Antibody Fv variants against an SCP2 domain-containing protein

The target is an SCP2 domain-containing protein from Actinomycetota.

Target sequence (residues unprefixed): MSYPFLSEEWMSAARAIREKYADQVPEVEADLRINQVIQEVPFGDGEVESYLDTSSGKVVMELGSLDEPDVTITTDYDTARALFVDQDPAIAMQAFMNGKVKVQGDMMKLMAMQTALPSNEFSEKIAQEIKDITEG

Starting Fv (heavy chain H: and light chain L:, each numbered sequentially): VH: QVQLVQSGAEVKKPGASVKVSCKASGYNIADHETNWMRQAPGQGLEWMGWIILVYRETKYADKFQGRVTFTLDTSISTAYMELSRLRSDDTAVYYCARIDLYEDDPFDYWGQGTLVTVSS VL: DVVMTQSPLSLPVTLGQPASISCRSSQSDGLFRWLNFAHWYLQKPGQSPQLLIYKVIDRFSGVPDRFSGSGSGTDFTLKISRVEAEDVGVYYCMQPWGLKYTFGQGTKLEIK

Structure prediction before any mutation:
């Protein structure tokens, strides 16, 4: 069964996938708190706010926003799916160059995280399963 | 006007140390990355690392770890790079360059370069 | 560590003709990979390097519009639509990754 990206059903399914592998993914050593504002969403009131928080040592992703994020990322729905679900770096970079992705805050923390977040076979399984539950 | 002015050329013997200065004007050196690069004769650019005083952070390229030290004196707006235990293959032009932490144009201004010659 | 591979390393060009320099990053995957922009620098003979193009496509202040950048993913290109005598020098691409900065080997552009 697949669900629209960022729908409540999608969020519930993605959370379950992360919990299924929670003990098997590496602990995150660096702290990063990101708010995400996603616009032009084809349901609800057209905007979704979500956040990513690694300060506990685990990747936490939920709806809502943090009061004092390190970084705020603003983009549209189709671009957000390309960034976070499809993970196509060429499309994502083009979106950045075309001004479709706005990043405000501590860029050094984002770049430091590029080498601070270890991955393994289970991290890859989570990414693939989340892609599999996402409607095309 | 943003400008980076480096100290003059130096001749050193193997085993010595060299300290190159980079005086910044037109911006606050404390809240920018000051980066160091070098270029051996006829060779390409090689990144050595950076210092950011506001975060009290330094990063050294692996090749130079343990031989290079970056320091900063905000009272005279000057960055320093010290390279120890010099070898003949450290002969190069050394450059400082800056990055504004909140802008998108890295290494927008460079110093004029400092030739360091290491010879027996 | 990232490796930036430039091609060609030597580029003799006739005045008034176009030139093209490519740069390929070894970093194809990873978290926030889309922040890994290529930047381009020109080092004219006897001078310090100068920023030409940043964020793949943006010309730095004072850079003529005959210079353009393109690319995405791991492949980036610098083009000069009409080479002039003042364009002689060594061109470098650079990419940040994880707070480290990597230059390509350089491309020496000469007038033939």
């Amino acid at each position: 069964m697949s669900y629209p990206f960022l729908s409540e059903e999608w969020m519930s399914a993605a959370r379950a996938i992360r919990e299924k592998y929670a003990d098997q993914v590496p602990e995150v050593e660096a702290d990063l708190r990101i708010n995400q504002v996603i616009q032009e969403v084809p349901f609800g009131d057209g905007e979704v706010e979500s956040y990513l928080d690694t300060s506990s040592g685990k990747v936490v992703m939920e709806l809502g926003s943090l009061d004092e994020p390190d970084v705020t990322i603003t983009t549209d729905y189709d671009t957000a799916r390309a960034l976070f679900v499809d993970q196509d770096p060429a499309i994502a970079m083009q979106a950045f160059m075309n001004g479709k992705v706005k990043v405000q805050g501590d860029m050094m923390k984002l770049m430091a995280m590029q080498t601070a977040l270890p991955s393994n076979e289970f991290s890859e399984k989570i990414a693939q399963e989340i892609k599999d539950i996402t409607e095309g | 006007q943003v400008q980076l002015v480096q100290s003059g050329a130096e001749v050193k013997k193997p085993g010595a140390s060299v300290k190159v200065s980079c005086k910044a004007s037109g911006y606050n050196i404390a809240d920018h990355e000051t980066n160091w690069m070098r270029q051996a004769p006829g060779q390409g650019l090689e990144w050595m690392g950076w210092i950011i005083l506001v975060y009290r952070e330094t990063k050294y390229a692996d090749k130079f770890q343990g031989r290079v030290t970056f320091t900063l004196d905000t009272s005279i707006s000057t960055a320093y790079m010290e390279l120890s235990r010099l070898r003949s293959d450290d002969t190069a032009v050394y450059y400082c360059a800056r990055i504004d932490l909140y802008e998108d144009d890295p290494f927008d201004y460079w110093g004029q370069g400092t030739l360091v010659t290491v010879s027996s | 560590d990232v490796v930036m591979t430039q091609s060609p390393l030597s580029l003799p060009v006739t005045l008034g003709q176009p030139a093209s320099i490519s740069c390929r990053s070894s970093q194809s995957d990873g978290l926030f990979r889309w922040l890994n922009f290529a930047h381009w620098y020109l080092q004219k003979p006897g001078q310090s390097p100068q920023l030409l193009i940043y964020k793949v496509i943006d010309r730095f202040s004072g850079v003529p519009d005959r210079f353009s950048g393109s690319g995405s993913g791991t492949d980036f290109t610098l083009k000069i639509s009409r080479v002039e005598a003042e364009d002689v020098g060594v061109y470098y691409c650079m990419q940040p990754w994880g707070l480290k900065y990597t230059f390509g080997q350089g491309t020496k552009l000469e007038i033939k």

Every structure and effect reported here comes from computational prediction rather than measurement.

The first candidate is L:p.Trp34Thr, in CDR-L1, where the tryptophan rests against target Leu83, Ala92 and Phe96. The predicted effect on binding is strongly detrimental, and the starting design stays. The variant cannot be placed reliably on the target. A small, polar threonine probably cannot cover the hydrophobic helical surface that the indole occupies.

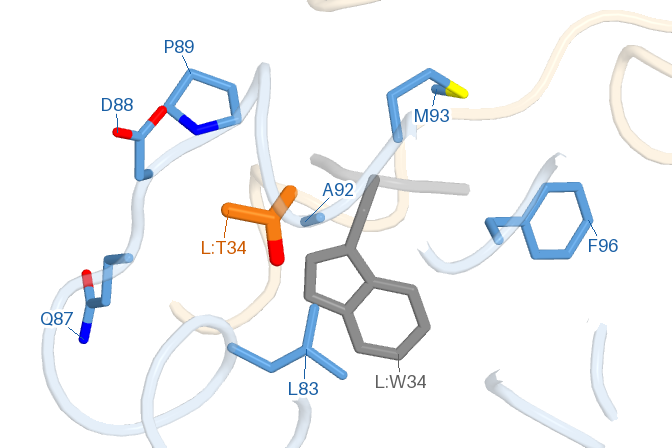
L:p.Trp34Thr near target Leu83, Ala92 and Phe96, with the old side chain gray, the new one orange and target residues blue. Throughout, dashed lines are the polar contacts of just the one model drawn; a bond that most other predictions lack is treated as absent in the text.

Next, L:p.Asn36Ala replaces a CDR-L1 asparagine that hydrogen bonds to target Gln114. The candidate is predicted to outperform the starting design and becomes the best design so far. The alanine lacks that hydrogen bond and only grazes Met93. The contacts do not explain the gain, though a methyl group may suit the loop better than a polar amide.

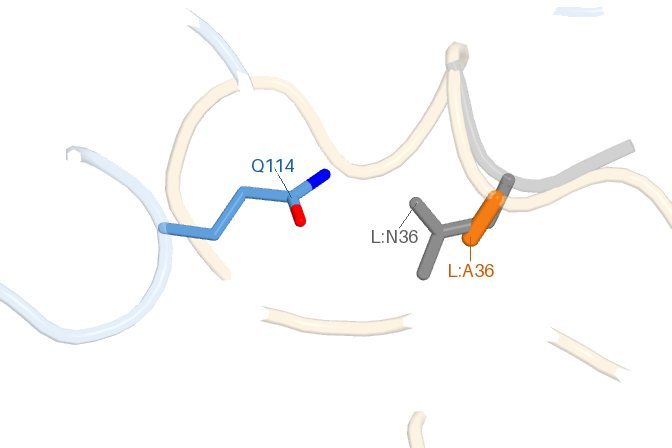
L:p.Asn36Ala, shown with target Gln114.

In the same loop, L:p.Phe37Leu changes a ring lying against target Met93, Phe96 and Met97. There is reason to expect stronger binding, and the substitution is carried forward. Leucine keeps the same partners, while L:Trp34 gains Ile73 and H:Leu101 loses Met108. A smaller hydrophobic side chain may let the loop settle more closely against the target.

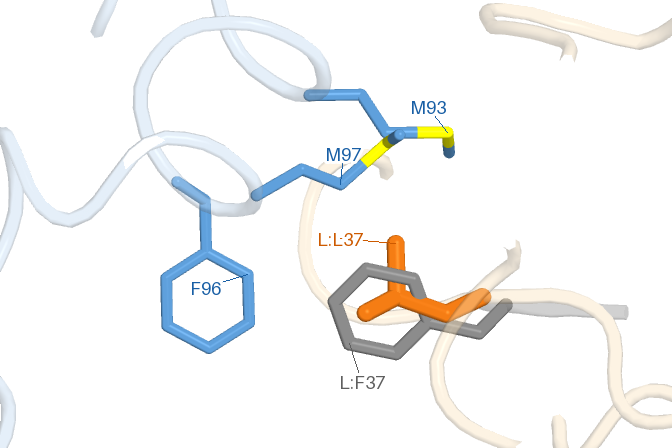
L:p.Phe37Leu beside target Met93, Phe96 and Met97.

L:p.Ala36Gly removes the CDR-L1 methyl group that lightly touches target Met93. Its computed effect on binding is severely detrimental, so alanine stays. No dependable model of the complex emerges. Since the alanine makes so little contact, the likelier cause is that glycine loosens the loop that presents L:Trp34 and its hydrophobic neighbors.

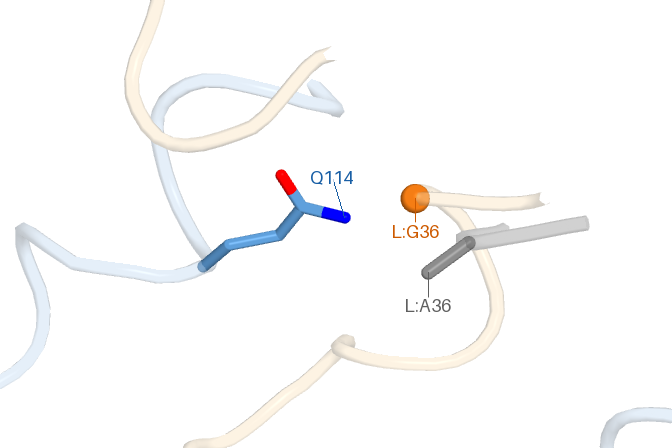
L:p.Ala36Gly, shown with target Gln114.

The next candidate pairs L:p.Trp34Val with L:p.Trp97Ala. L:Trp34 now sits among target Ile73, Leu83, Ala92, Met93, Phe96, Val101 and Val103, while L:Trp97 in CDR-L3 leans on Gln114. The binder is predicted to fall far short of the best design so far, and both tryptophans stay. Its position on the target is uncertain. Lost aromatic surface is a plausible cause, consistent with the threonine result at L:34, but the two substitutions cannot be separated here.

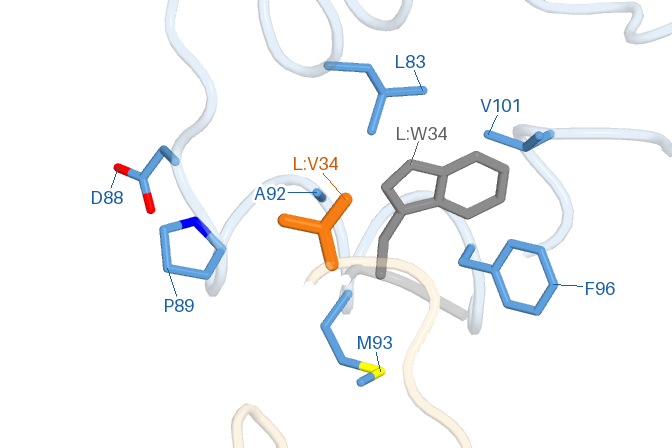
L:p.Trp34Val among target Leu83, Ala92, Met93, Phe96 and Val101.

H:p.Tyr55Trp comes together with L:p.Gly98Leu. The CDR-H2 tyrosine contacts target Met108, and the backbone of the CDR-L3 glycine hydrogen bonds to Gln114. Much weaker binding is expected, and neither substitution is kept. The modelled complex is too uncertain to give new contacts. A leucine side chain may obstruct the close backbone approach to Gln114, although the larger ring at H:55 could also contribute.

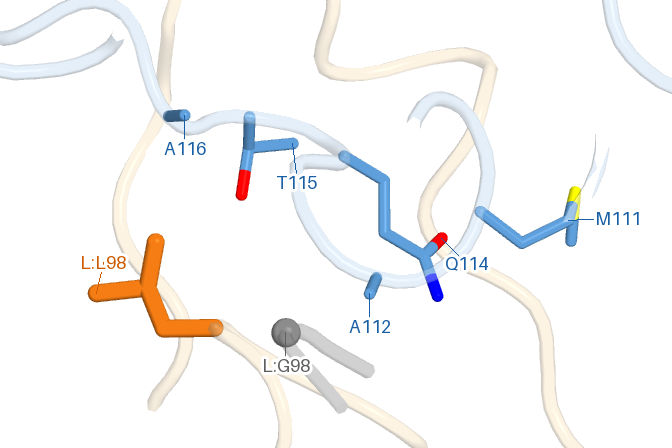
L:p.Gly98Leu near target Met111, Ala112, Gln114 and Thr115.

L:p.Arg33Ser shortens a CDR-L1 arginine that lies against target Pro89. The predicted effect on binding is neutral, and the best design so far is unchanged. Serine just brushes Pro89 and Met93. This suggests that the length and positive charge of the arginine add little here.

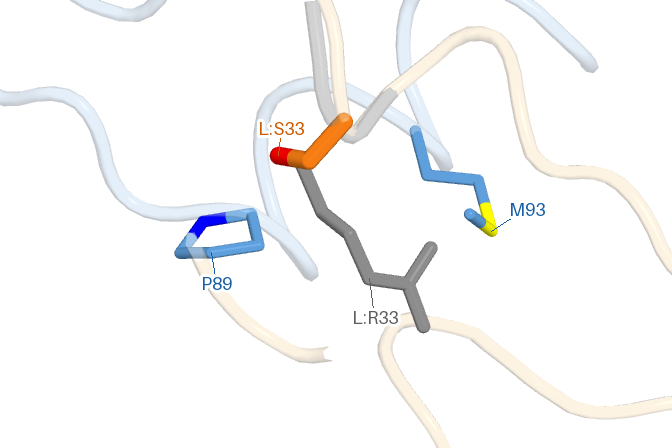
L:p.Arg33Ser beside target Pro89 and Met93.

L:p.Arg33His and L:p.Gly98Gln together change the arginine on target Pro89 and the glycine bonded to Gln114. In the prediction, this binder underperforms the best design so far by a wide margin and is set aside. No trustworthy binding arrangement is found. Because L:33 tolerates serine, suspicion falls on crowding at L:98, though histidine is not tested alone and may share the blame.

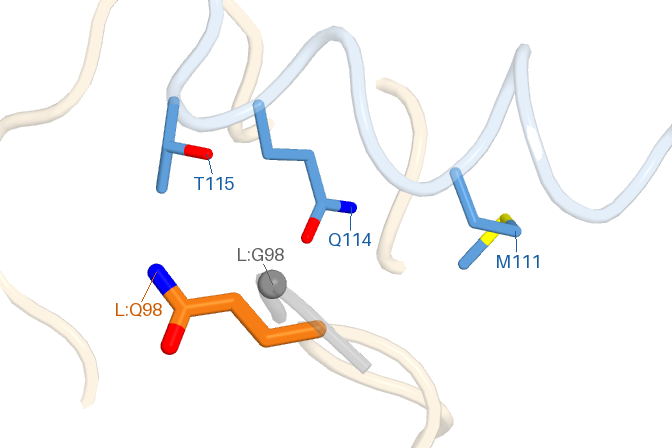
L:p.Gly98Gln near target Met111, Gln114 and Thr115.

Another pair is L:p.Ala36Val with L:p.Leu99Tyr. The alanine grazes target Met93, and the CDR-L3 leucine nestles against Met108, Met111 and Ala112. There is reason to expect far weaker binding, so both are dropped. New contacts cannot be assigned with confidence. Branched valine could distort CDR-L1, or tyrosine could be too large for the helical surface that leucine fits, and this candidate does not distinguish the two.

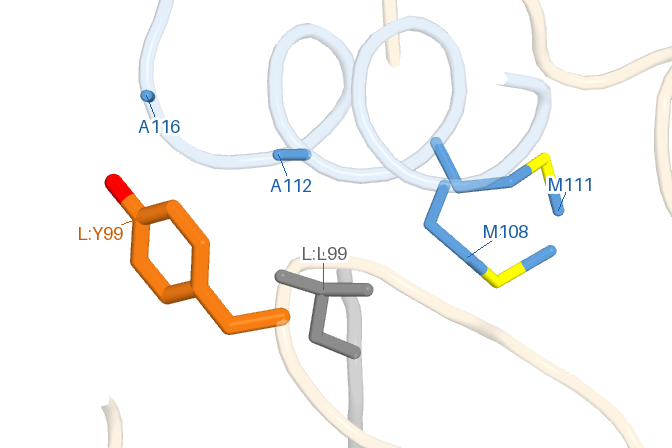
L:p.Leu99Tyr beside target Met108, Met111 and Ala112.

H:p.Tyr55Arg puts a positive charge in place of the CDR-H2 ring on target Met108. The modelled effect on binding is neutral, and tyrosine stays. Arginine still touches Met108 and adds a salt bridge to Asp106, while H:Leu101 regains Met108. The cost of desolvating and ordering a flexible charged side chain may cancel the benefit of the ion pair.

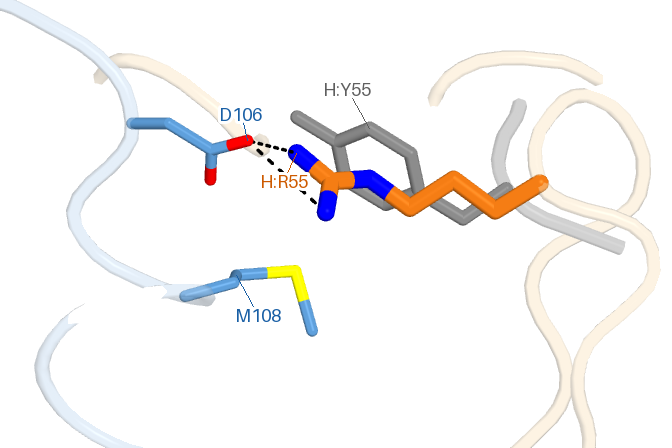
H:p.Tyr55Arg with target Asp106 and Met108.

Also in CDR-H2, H:p.Glu57Ile replaces a glutamate in marginal contact with target Met108. The candidate is computed to perform far below the best design so far and is not kept. Isoleucine finds no lasting partner, the binder shifts on the target, and H:Trp50, H:Ile52 and L:Leu99 all lose Met108. The glutamate may help maintain the loop arrangement around that methionine, or the branched isoleucine may disturb it.

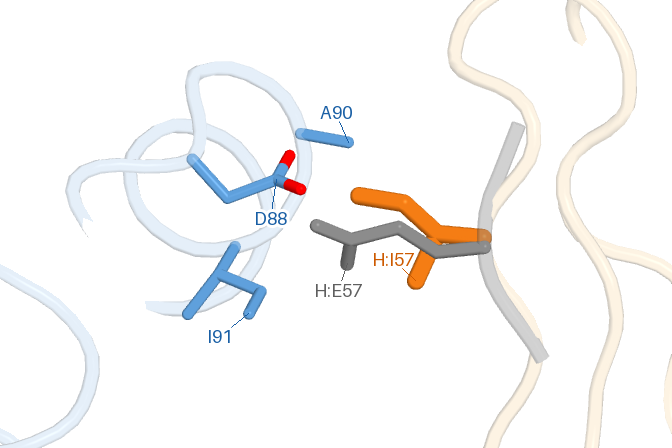
H:p.Glu57Ile with target Asp88, Ala90 and Ile91, the earlier binder superimposed on the new pose.

The next candidate combines L:p.Arg33Ser with L:p.Pro96Ile. The arginine contacts target Pro89, and the CDR-L3 proline contacts Met111. The pair is expected to strengthen binding, and both substitutions enter the best design so far. Serine skims Pro89 and Met93, isoleucine keeps Met111, and neighboring L:Trp97 gains Thr115. Since the serine alone is neutral on the same background, the gain probably depends on isoleucine, which may fit the methionine better or free the backbone to reposition L:Trp97.

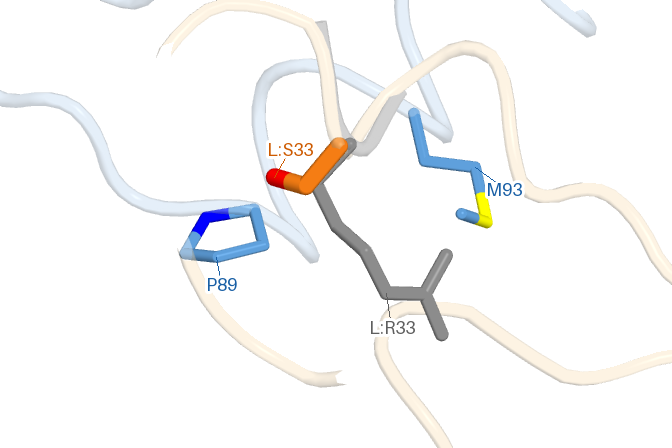
L:p.Arg33Ser in the paired candidate, with target Pro89 and Met93.

H:p.Tyr102Glu is assessed with L:p.Asp29Ser. The CDR-H3 tyrosine lies on target Met107 and Met111, while the CDR-L1 aspartate scarcely reaches Pro89. Their predicted effect on binding is neutral, and neither is carried forward. Neither new residue holds a steady contact. L:Leu31 gains Phe84, but L:Phe32 loses Leu32, L:Leu37 loses Met97 and L:Trp97 loses Thr115. The contacts do not explain why so much change costs so little.

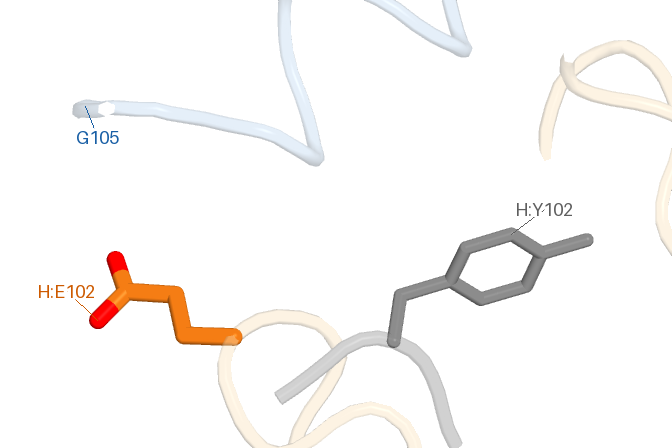
H:p.Tyr102Glu with target Gly105, the earlier binder superimposed on the new pose.

L:p.Leu37Asn exchanges the leucine on target Met93, Phe96 and Met97 for an amide of similar size. The binder is predicted to greatly underperform the best design so far, and leucine stays. Asparagine makes only faint contact with Met93 and Phe96, and H:Tyr102 loses Met111. An amide probably gives up water here without finding hydrogen bond partners among the nonpolar side chains.

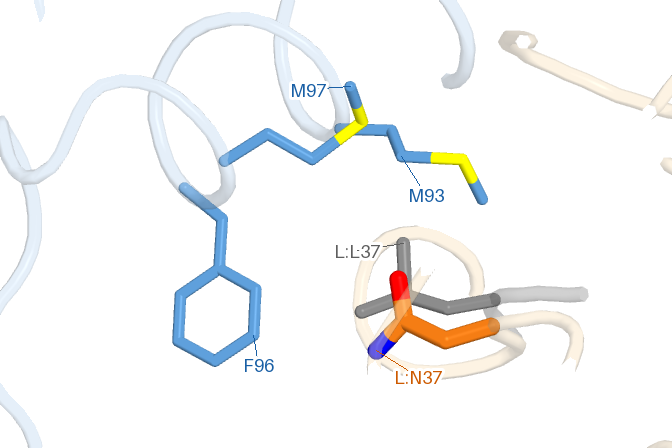
L:p.Leu37Asn beside target Met93, Phe96 and Met97.

H:p.Tyr102Phe and L:p.Leu37Pro alter the tyrosine on target Met107 and Met111 and the leucine on Met93, Phe96 and Met97. Binding is expected to be neither stronger nor weaker, and the pair is not adopted. Phenylalanine keeps both methionines and adds Phe96, whereas proline only grazes Met93. L:Leu35 gains a backbone hydrogen bond to Gln114, and L:Trp34 loses Val103. Gains may offset losses, and proline may be tolerated because it brings no polar side chain to this patch.

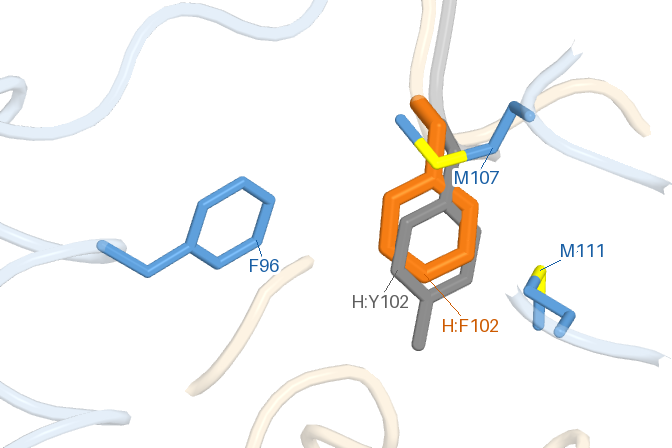
H:p.Tyr102Phe among target Phe96, Met107 and Met111.

H:p.Phe107Ala removes a CDR-H3 ring that has no persistent contact with the target. The computed effect on binding is neutral, and phenylalanine stays. Alanine does not engage the target either, which probably accounts for the result. Any effect on the stability of the Fv itself is a separate question.

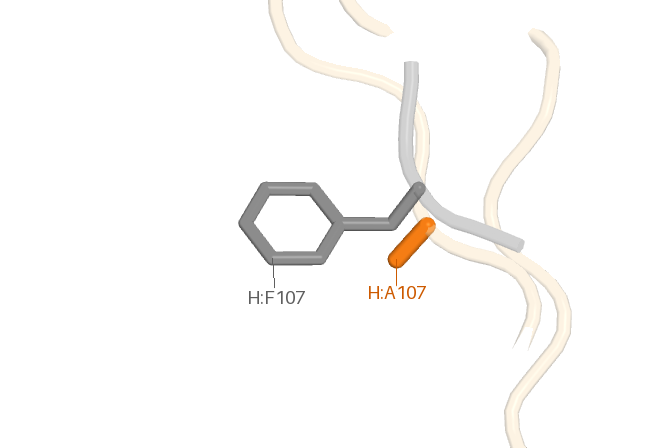
H:p.Phe107Ala, with no target residue near enough to be drawn.

In CDR-H1, H:p.Glu33Pro replaces a glutamate that lightly touches target Met108. The candidate is predicted to perform like the best design so far and is not carried forward. Proline touches Met108 just as lightly, while H:Trp50 loses Met108 and L:Trp97 loses Thr115. Those contacts appear dispensable here, so the Thr115 contact may not be what explains the earlier gain with L:Ile96.

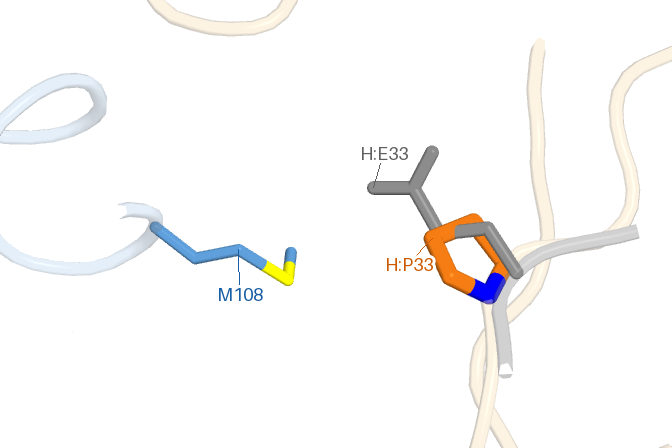
H:p.Glu33Pro near target Met108.

The best design overall carries L:p.Arg33Ser, L:p.Asn36Ala, L:p.Phe37Leu and L:p.Pro96Ile, with the heavy chain unchanged. It is predicted to bind far better than the starting design, and its interface is modelled with confidence.

Final Fv: VH: QVQLVQSGAEVKKPGASVKVSCKASGYNIADHETNWMRQAPGQGLEWMGWIILVYRETKYADKFQGRVTFTLDTSISTAYMELSRLRSDDTAVYYCARIDLYEDDPFDYWGQGTLVTVSS VL: DVVMTQSPLSLPVTLGQPASISCRSSQSDGLFSWLALAHWYLQKPGQSPQLLIYKVIDRFSGVPDRFSGSGSGTDFTLKISRVEAEDVGVYYCMQIWGLKYTFGQGTKLEIK

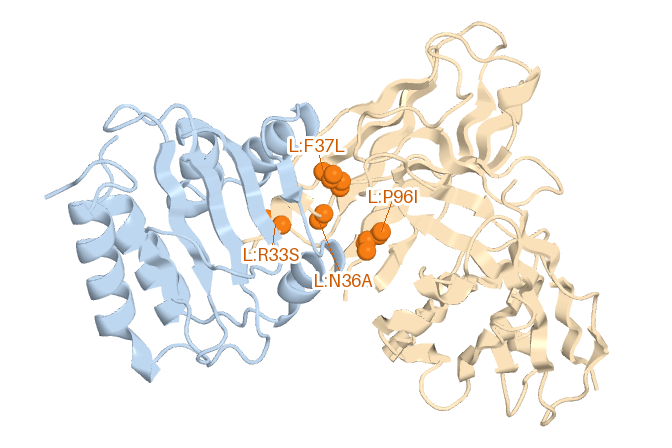
The whole final complex, with the target pale blue, the binder pale orange and side chains that differ from the start as orange spheres.

The predictions favor a binder that covers this target's methionine-rich helices with well-fitted hydrophobic side chains, mostly from the light chain. In CDR-L1 they favor a large aromatic at L:34, against target Leu83, Ala92 and Phe96, together with alanine at L:36 and a moderately sized nonpolar residue such as leucine at L:37. L:Phe32 and L:Leu35 extend this surface toward Leu110, though neither is varied. In CDR-L3 they favor isoleucine at L:96, against Met111. Keeping L:Trp97 and L:Gly98 at Gln114, and L:Leu99 at Met108, Met111 and Ala112, also looks prudent, although that evidence comes only from paired substitutions.

The heavy chain surrounds target Met108 with H:Trp50, H:Ile52 and H:Tyr55, and the predictions leave some latitude at H:33, H:55, H:102 and H:107, as they do at L:33. They disfavor a small residue at L:34, glycine at L:36, a polar amide at L:37, isoleucine in place of H:Glu57 and, less certainly, a bulky side chain at L:98. Preserving hydrophobic fit and loop shape appears to matter more than adding polar contacts, and even residues that hardly touch the target can have large predicted effects.